The target was a carrier domain-containing protein from Gammaproteobacteria, possibly a single domain of the full protein.

Target sequence: MNYEQLAKSILAKSLNIPENDIKSTHTINDLKDIDSVEFATLVAAIEKYTKTPIPVEDLLTIDTVHQIAKILEKNT

Starting nanobody, numbered sequentially along the chain: DVQLQASGGGSVQAGGSLRLSCVASQNFPNFIITGWYRQVPGSQRERVALIFGDRADYAGSVEGRFTISRDNAKNSIYLQMNNLKPEDSAVYYCRAFGRRSYWGQGTQVTVSS

Predicted starting complex, target first:
């Protein structure tokens, strides 16, 4: 599984932006200025693929697209 | 600017209970993750508990004894501390994570044998 490509696909859909505009080094805030409700929605979208809730301490590591890919890899 | 006001600390004997409170001055719904850390002199602050929605995460040393909760209507988080031990003695700090991270000023917990 290409977890970087999966992370970009999830972000493109959740944030309504073109997938080709997303780079692994982007932070979520580089892509869109989101609030806590939008962040919770993004977490729910990620969890559709992990099938289990992401531990809260891992959620603190979410900053870049690459870090989302790492969370997907760890929990899939 | 956001201020976090922690309270509820004090002195108790081992086996006792305390409940810590932390209230935000503003913008509490914008904080994604909130929680409690603690620090003894000479050490780094360590995570005690974090909460995201109804999901909580605890340090192993406090699991089963401490319960974190969050009340968005009151702009507050709480830490219920049961079966306290001398090693729980520390300054407890609340922390909120949003676009920026904020710390409260701390509240002292002292547990005597």
């Amino acid at each position: 599984m290409n977890y970087e490509q999966l992370a970009k696909s999830i972000l493109a859909k959740s944030l309504n932006i073109p997938e080709n505009d997303i780079k692994s080094t982007h932070t979520i805030n580089d892509l869109k200025d989101i609030d806590s409700v939008e962040f919770a929605t993004l977490v729910a979208a990620i969890e559709k693929y992990t099938k289990t809730p992401i531990p809260v301490e891992d959620l603190l590591t979410i900053d870049t697209v690459h870090q989302i890919a790492k969370i997907l890899e760890k929990n899939t | 600017d956001v201020q976090l006001q922690a309270s509820g600390g004090g002195s108790v004997q081992a086996g006792g209970s305390l409940r810590l409170s932390c209230v935000a001055s503003q913008n509490f719904p914008n904080f994604i993750i909130t929680g409690w850390y603690r620090q003894v002199p000479g050490s780094q602050r360590e995570r005690v508990a974090l909460i995201f929605g109804d999901r909580a995460d605890y340090a192993g040393s406090v699991e089963g004894r401490f319960t974190i909760s969050r009340d968005n209507a009151k702009n507050s988080i709480y830490l219920q501390m049961n079966n306290l031990k001398p090693e729980d003695s520390a300054v407890y700090y609340c922390r909120a994570f949003g676009r920026r991270s904020y710390w409260g000023q701390g509240t002292q917990v002292t547990v005597s044998s």

Every structure described here was a prediction, and every effect on binding came from a computed assessment of the interface rather than from an experiment.

The first round made the replacement I32Y in the binder's CDR1, and the modelled interaction got stronger. The isoleucine had touched only the target's F39. Tyrosine kept that contact, extended across the target's D35 and S36, and formed a hydrogen bond to the backbone of its I34. A larger side chain with both a ring and a polar tip probably suited this spot, where an aromatic residue adjoins a polar loop. The variant became the template, the design on which further replacements were made.

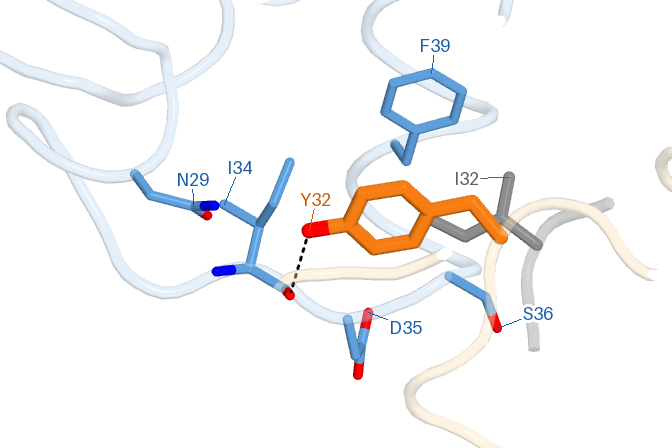
I32Y near the target's I34, D35, S36 and F39, with the old side chain in gray, the new one in orange and target residues in blue. Each close-up shows one of several predicted models, with close polar atoms joined by dashes; the text follows the consensus of the predictions, so the two can differ.

Round two combined Y32H in CDR1, R55I in CDR2 and F97L in CDR3, and scored far below the template. The variant could not be placed reliably on the target. It had given up the tyrosine lying against the target's F39, an arginine paired with the target's E47 and a phenylalanine resting on the target's L60. With all three changed together, the loss could not be assigned to any one, and none was kept.

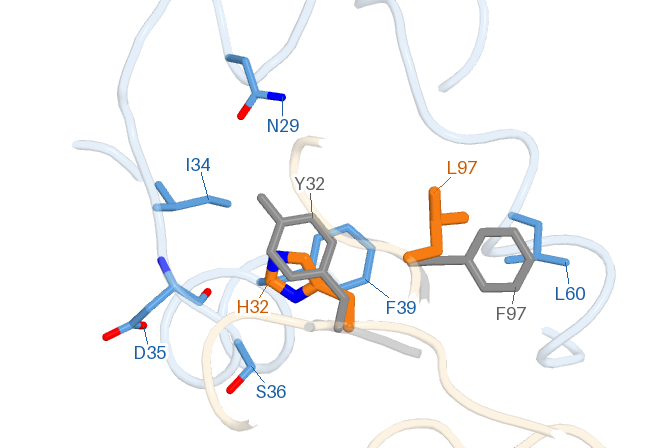
Y32H and F97L, laid onto the template's pose, with the target's I34, S36, F39 and L60.

D57N, in CDR2, left predicted binding about the same in round three. The aspartate had lain against the target's V56, close to the like charge of the target's E57. Asparagine removed that repulsion and still touched V56. Other contacts were traded: the binder's G53 gained a backbone hydrogen bond with the target's S36, for example, while the binder's P29 lost one to the same residue. The template stayed as it was.

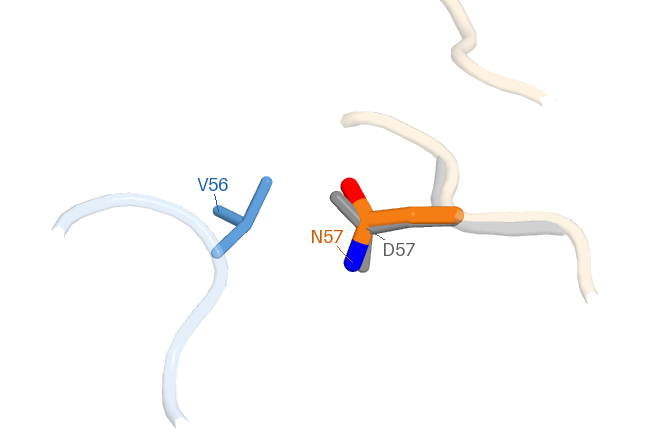
D57N beside the target's V56, with the old binder laid onto the new pose.

Round four reversed a charge in CDR3 with R99E, and the variant scored level with the template. The arginine had touched the target's N29 and formed a salt bridge with its D33. Glutamate retained only the contact with N29. The salt bridge therefore seemed to contribute little, as can happen when water competes for a charged pair. R99 was retained.

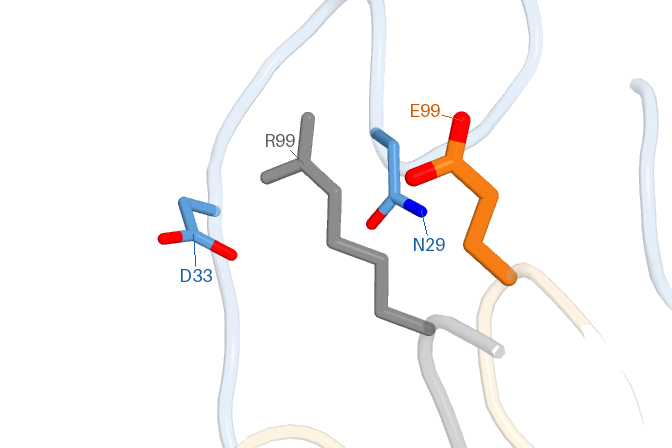
R99E with the target's N29 and D33.

In round five, R55L in CDR2 brought a large predicted loss. The arginine had formed a salt bridge with the target's E47, donated a hydrogen bond to the backbone of its I54 and leaned against its V56. Leucine could supply neither polar interaction, and the model found no dependable arrangement for the complex. A hydrophobic side chain was probably a poor match for these polar partners, and the replacement was dropped.

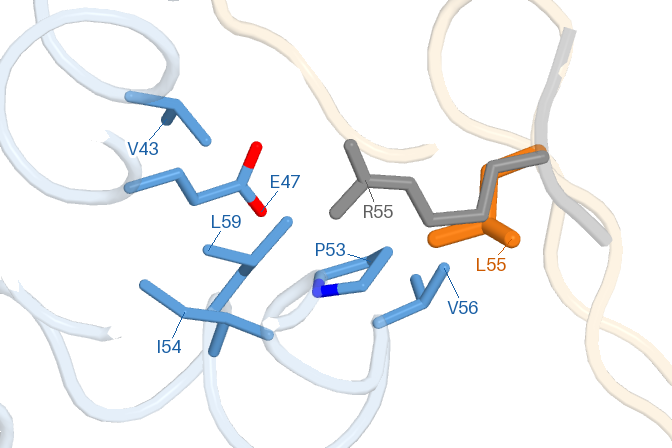
R55L, laid onto the template's pose, with the target's E47, I54 and V56.

With F52T, also in CDR2, predicted binding was far weaker in round six. The phenylalanine had covered a hydrophobic patch made of the target's F39, A40, V43, V56 and L59. Threonine is much too short to span that surface and brings a hydroxyl into nonpolar surroundings, which may explain why the variant had no well-defined position on the target. The template kept F52.

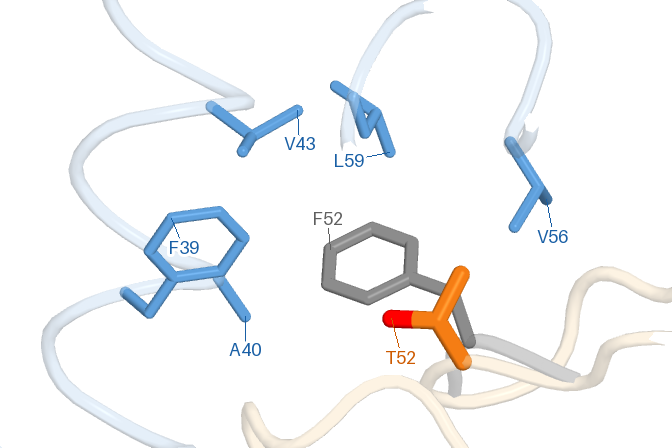
F52T, laid onto the template's pose, among the target's F39, A40, V43, V56 and L59.

Round seven tried I33Y in CDR1, and the modelled interaction got weaker. The isoleucine had nestled among the target's V56, L59 and L60, whereas tyrosine touched only L60. The binder's F52 also lost contact with the target's V56, and the framework residue R47 lost its salt bridge with the target's E57. The bulky ring apparently fitted this site poorly and disturbed its neighbours, so it was not adopted.

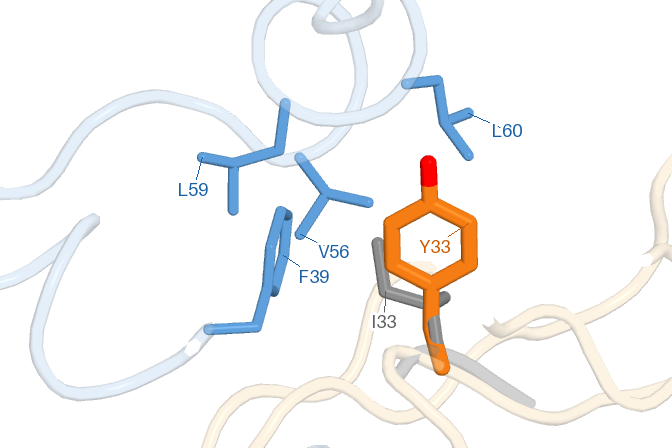
I33Y with the target's F39, V56, L59 and L60.

Y32D and R55L were paired in round eight, for a large predicted loss. No reliable complex emerged. Aspartate took away the ring that had lain against the target's F39 and would have put a negative charge near its D35. However, R55L had caused a large loss by itself, so the round said little about the aspartate. Both were discarded.

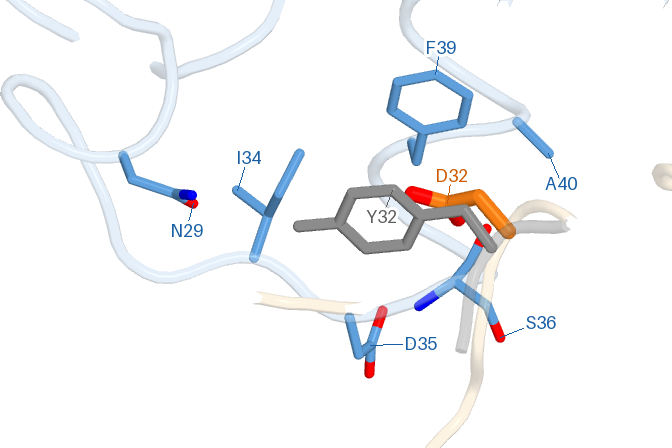
Y32D, laid onto the template's pose, with the target's I34, D35, S36 and F39.

Round nine changed two CDR2 residues, F52L and D57Y, and the variant scored far below the template. Its placement was too uncertain for new contacts to be read. Leucine kept position 52 hydrophobic but offered less surface to the patch around the target's F39 and V43, while tyrosine added bulk where aspartate had met the target's V56. Either could have been responsible, and the template was unchanged.

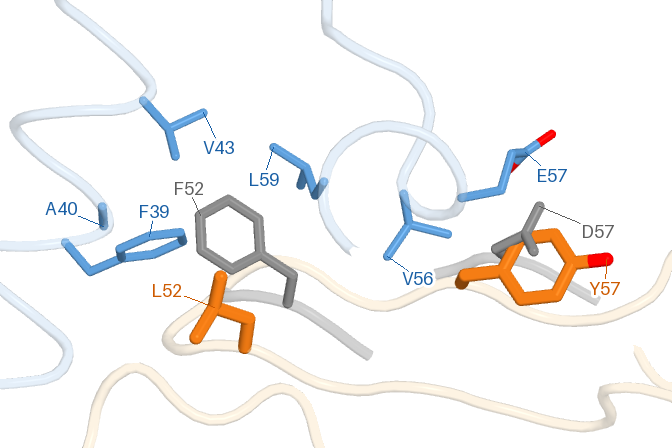
F52L and D57Y with the target's F39, A40, V43, V56, E57 and L59.

The tenth round brought together P29G in CDR1, D57N in CDR2 and S101D in CDR3, and predicted binding was stronger. Like the proline before it, glycine used its backbone to hydrogen-bond to the target's S36. N57 stayed against the target's V56 and now hydrogen-bonded to its E57, in place of a like-charge encounter. Position 101 had no persistent target contact in either form. Because D57N alone had made no clear difference, the gain could be credited only to the combination. All three replacements entered the template.

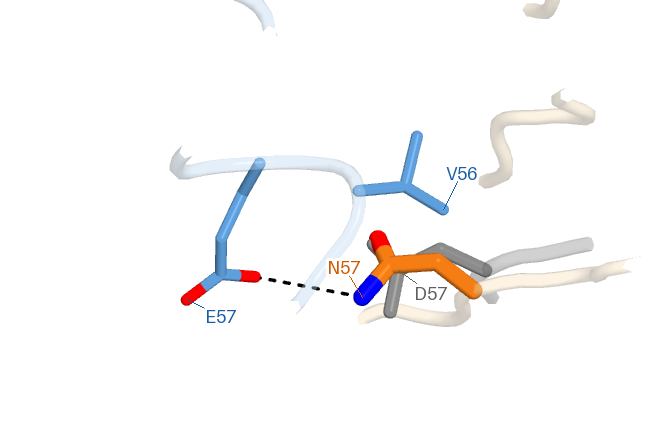
D57N with the target's V56 and E57.

I33V, in CDR1, produced no clear predicted change in round eleven. Shorter by one carbon, valine still touched the target's L60 but no longer reached its V56 or L59, and the binder's L50 lost contact with the target's L60. Taken with the tyrosine result, this suggested that the site tolerated a smaller aliphatic residue more readily than a large ring. Isoleucine remained.

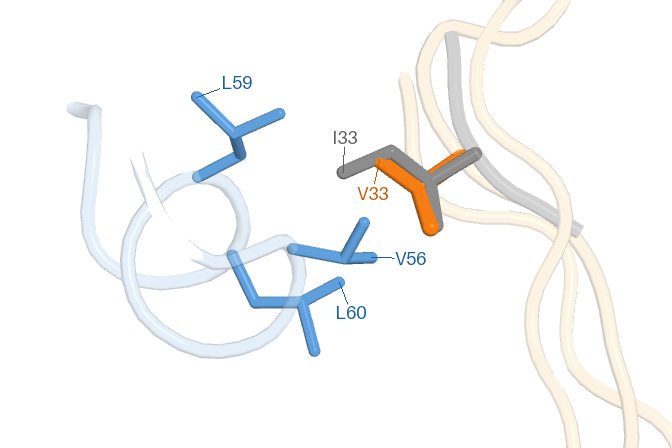
I33V with the target's V56, L59 and L60.

Round twelve introduced D54E in CDR2 and R100G in CDR3, and gave a predicted gain. Neither position touched the target consistently before or after. The differences appeared in CDR1, where the binder's F31 gained a backbone hydrogen bond with the target's S36 and the binder's I33 reached the target's F39. The binder's Y32 now rested against the target's I34 instead of hydrogen-bonding to its backbone, and no longer touched S36. An indirect effect on loop shape was possible, but the contacts did not settle the cause. Both replacements were carried forward.

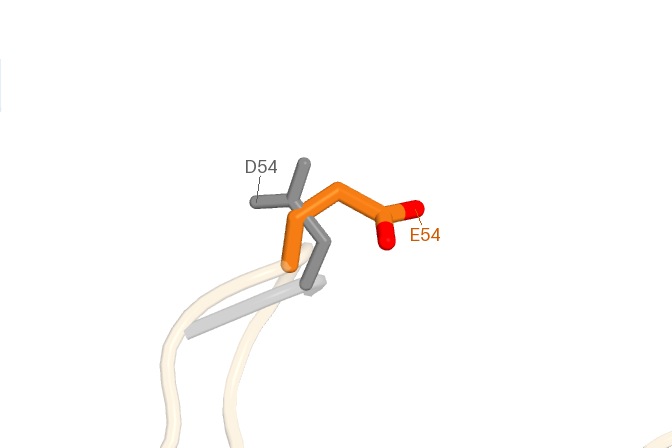
D54E, with the old binder laid onto the new pose and no target residue close enough to be drawn.

R55S in CDR2 and F97Y in CDR3 together scored about the same as the template in round thirteen. Serine gave up the salt bridge with the target's E47 and made no lasting contact of its own. Tyrosine preserved the ring contact with the target's L60 and added hydrogen bonds to the backbone of its L60 and I62. These may have offset the lost bridge, or a small polar residue may simply have been easier to accommodate at position 55 than leucine. Arginine was thus not indispensable in this setting, but the template was left alone.

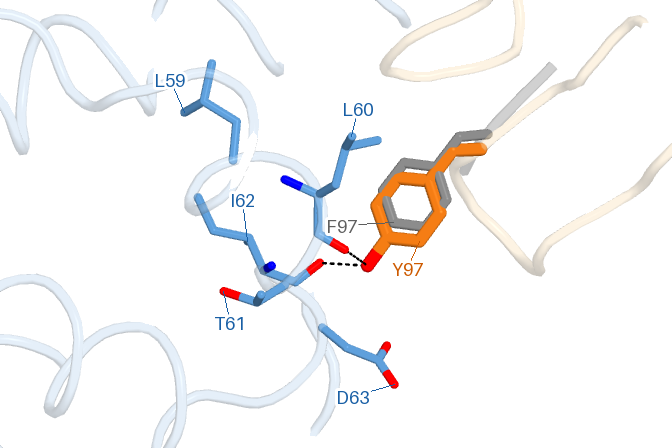
F97Y with the target's L59, L60, T61, I62 and D63.

In round fourteen, Y32F in CDR1 made the modelled interaction weaker. Phenylalanine lay against the target's I34 and F39 just as tyrosine had, so the ring contacts did not explain the loss. Without the hydroxyl, however, the hydrogen bonds to the target's S36 were rearranged: those from the backbone of the binder's F31 and G53 disappeared, and one from its G29 returned. The hydroxyl may have helped to position the loops, and Y32 stayed.

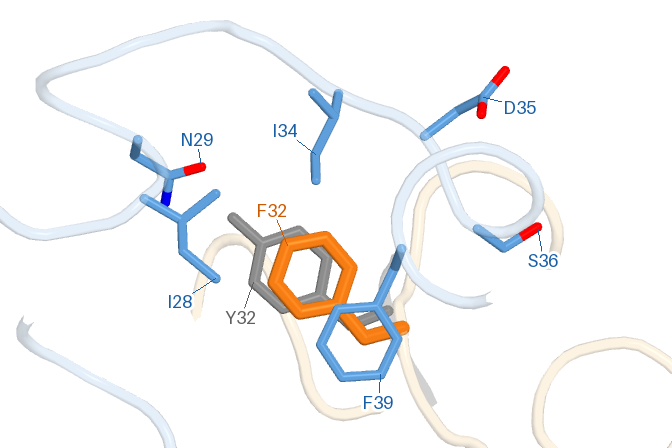
Y32F with the target's I28, N29, I34, S36 and F39.

Round fifteen tested F97L alone in CDR3, and it scored below the template. Phenylalanine had rested firmly on the target's L60, which leucine only grazed. The binder's Y32 gained a hydrogen bond to the target's N29, while the binder's G53 lost one to the target's S36. The shorter side chain probably covered too little of L60, and it was rejected.

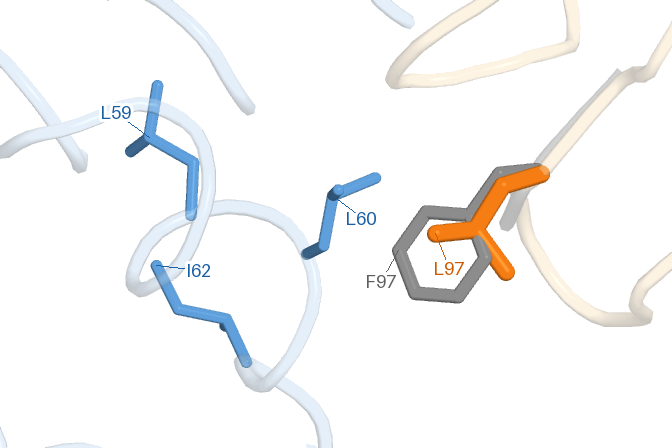
F97L with the target's L59, L60 and I62.

F31N in CDR1 and F97Y in CDR3 led to a large predicted loss in round sixteen. The binder shifted on the target. F31 had formed a backbone hydrogen bond with the target's S36, whereas N31 lay against S36 and V37, and the binder's Y32 came away from the target's I34 and F39. Y97 touched the target's L60 without the hydrogen bonds seen earlier. Since F97Y had been tolerated in another pairing, suspicion fell on F31N, although it was never tested alone. Neither was kept.

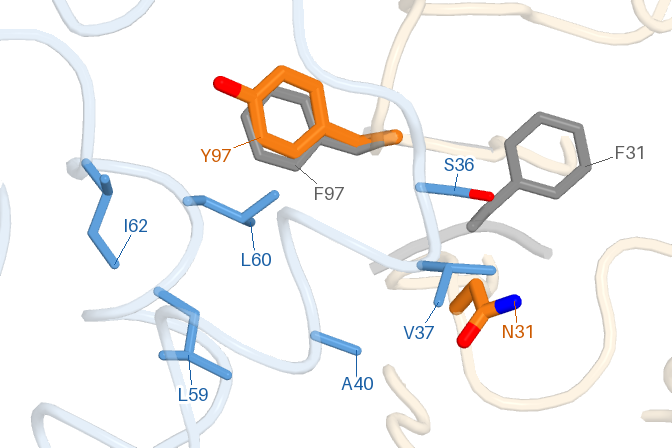
F31N and F97Y with the target's S36, V37, L60 and I62, the old binder laid onto the new pose.

With N30S in CDR1, the modelled interaction got stronger in round seventeen. Asparagine had only brushed the target's I34, and serine made similarly faint contact with the target's I34 and D35. So small a difference hardly accounted for the gain, though a shorter side chain may have let the loop settle more easily. S30 joined the template.

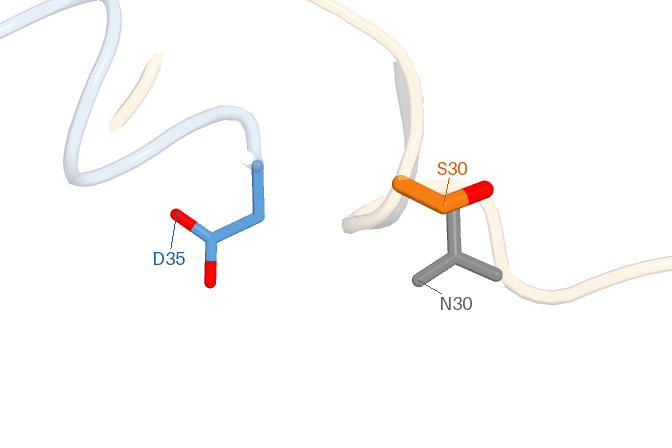
N30S beside the target's D35.

Round eighteen made the CDR1 replacement F28I, which scored above the template. Neither side chain held a stable contact with the target, so the interface offered no direct explanation. Exchanging a ring for a branched aliphatic group may have altered how CDR1 was supported within the nanobody. The replacement was carried forward.

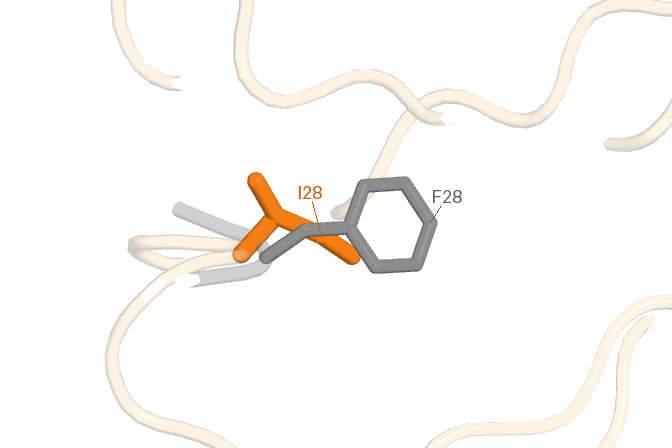
F28I, with no target residue close enough to be drawn.

For F97M in CDR3, round nineteen returned weaker predicted binding. Methionine still met the target's L60, but the neighbouring contacts changed. The binder's I33 lost the target's L60, the binder's L50 moved from the target's V56 to L60, and the binder's R47 lost its salt bridge with the target's E57. As with leucine, a nonaromatic side chain seemed a poor substitute for the flat, rigid ring, and F97 was retained.

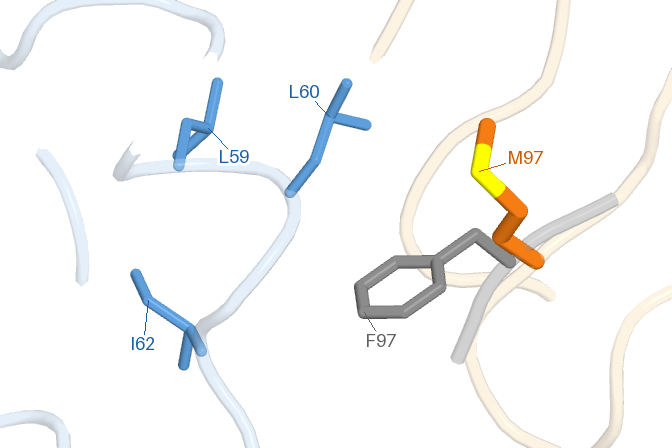
F97M with the target's L59, L60 and I62.

The best design overall was the template left by round eighteen, carrying F28I, P29G, N30S, I32Y, D54E, D57N, R100G and S101D. It scored far above the starting nanobody, and its interface was predicted with confidence.

Final sequence: DVQLQASGGGSVQAGGSLRLSCVASQNIGSFYITGWYRQVPGSQRERVALIFGERANYAGSVEGRFTISRDNAKNSIYLQMNNLKPEDSAVYYCRAFGRGDYWGQGTQVTVSS

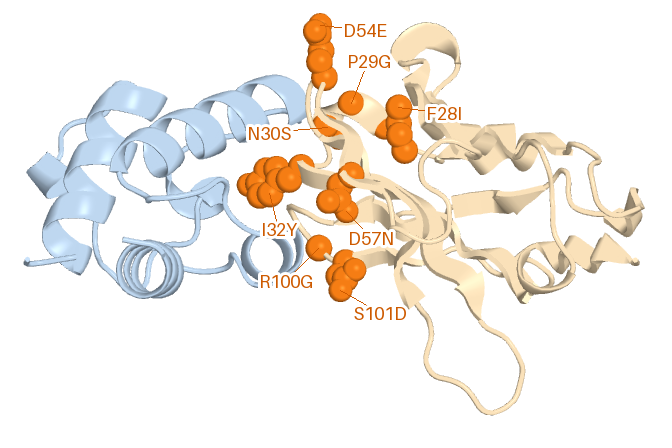
The whole final complex, with the target in pale blue, the binder in pale orange and the side chains that differ from the start as orange spheres.

Taken together, the predictions favored a binder that covered the target's hydrophobic helical surface with aromatic and aliphatic side chains. On the binder, they favored phenylalanine at 52 over the target's F39, A40, V43 and L59, and tyrosine with its hydroxyl at 32 against the target's I28, I34 and F39. Position 97 was best served by an aromatic ring on the target's L60, and position 33 by a compact isoleucine or valine. The binder's L50 and R47, never varied, helped to cover the target's V56.

Around this core, the favored design held the target's S36 through the backbone of binder residues G29, Y32 and G53. It placed a neutral asparagine at 57 near the target's E57, and paired the binder's R47, R55 and R99 with the target's E57, E47 and D33, respectively. The bridge from R99 appeared dispensable, and serine at 55 was tolerated alongside Y97. Serine at 30 and isoleucine at 28 were also preferred, despite little or no target contact.

The predictions argued against threonine at binder position 52, leucine at 55, tyrosine at 33, phenylalanine at 32, and leucine or methionine at 97. Less certainly, because these changes were made only in combination, they also discouraged leucine at 52 and the loss of phenylalanine at 31.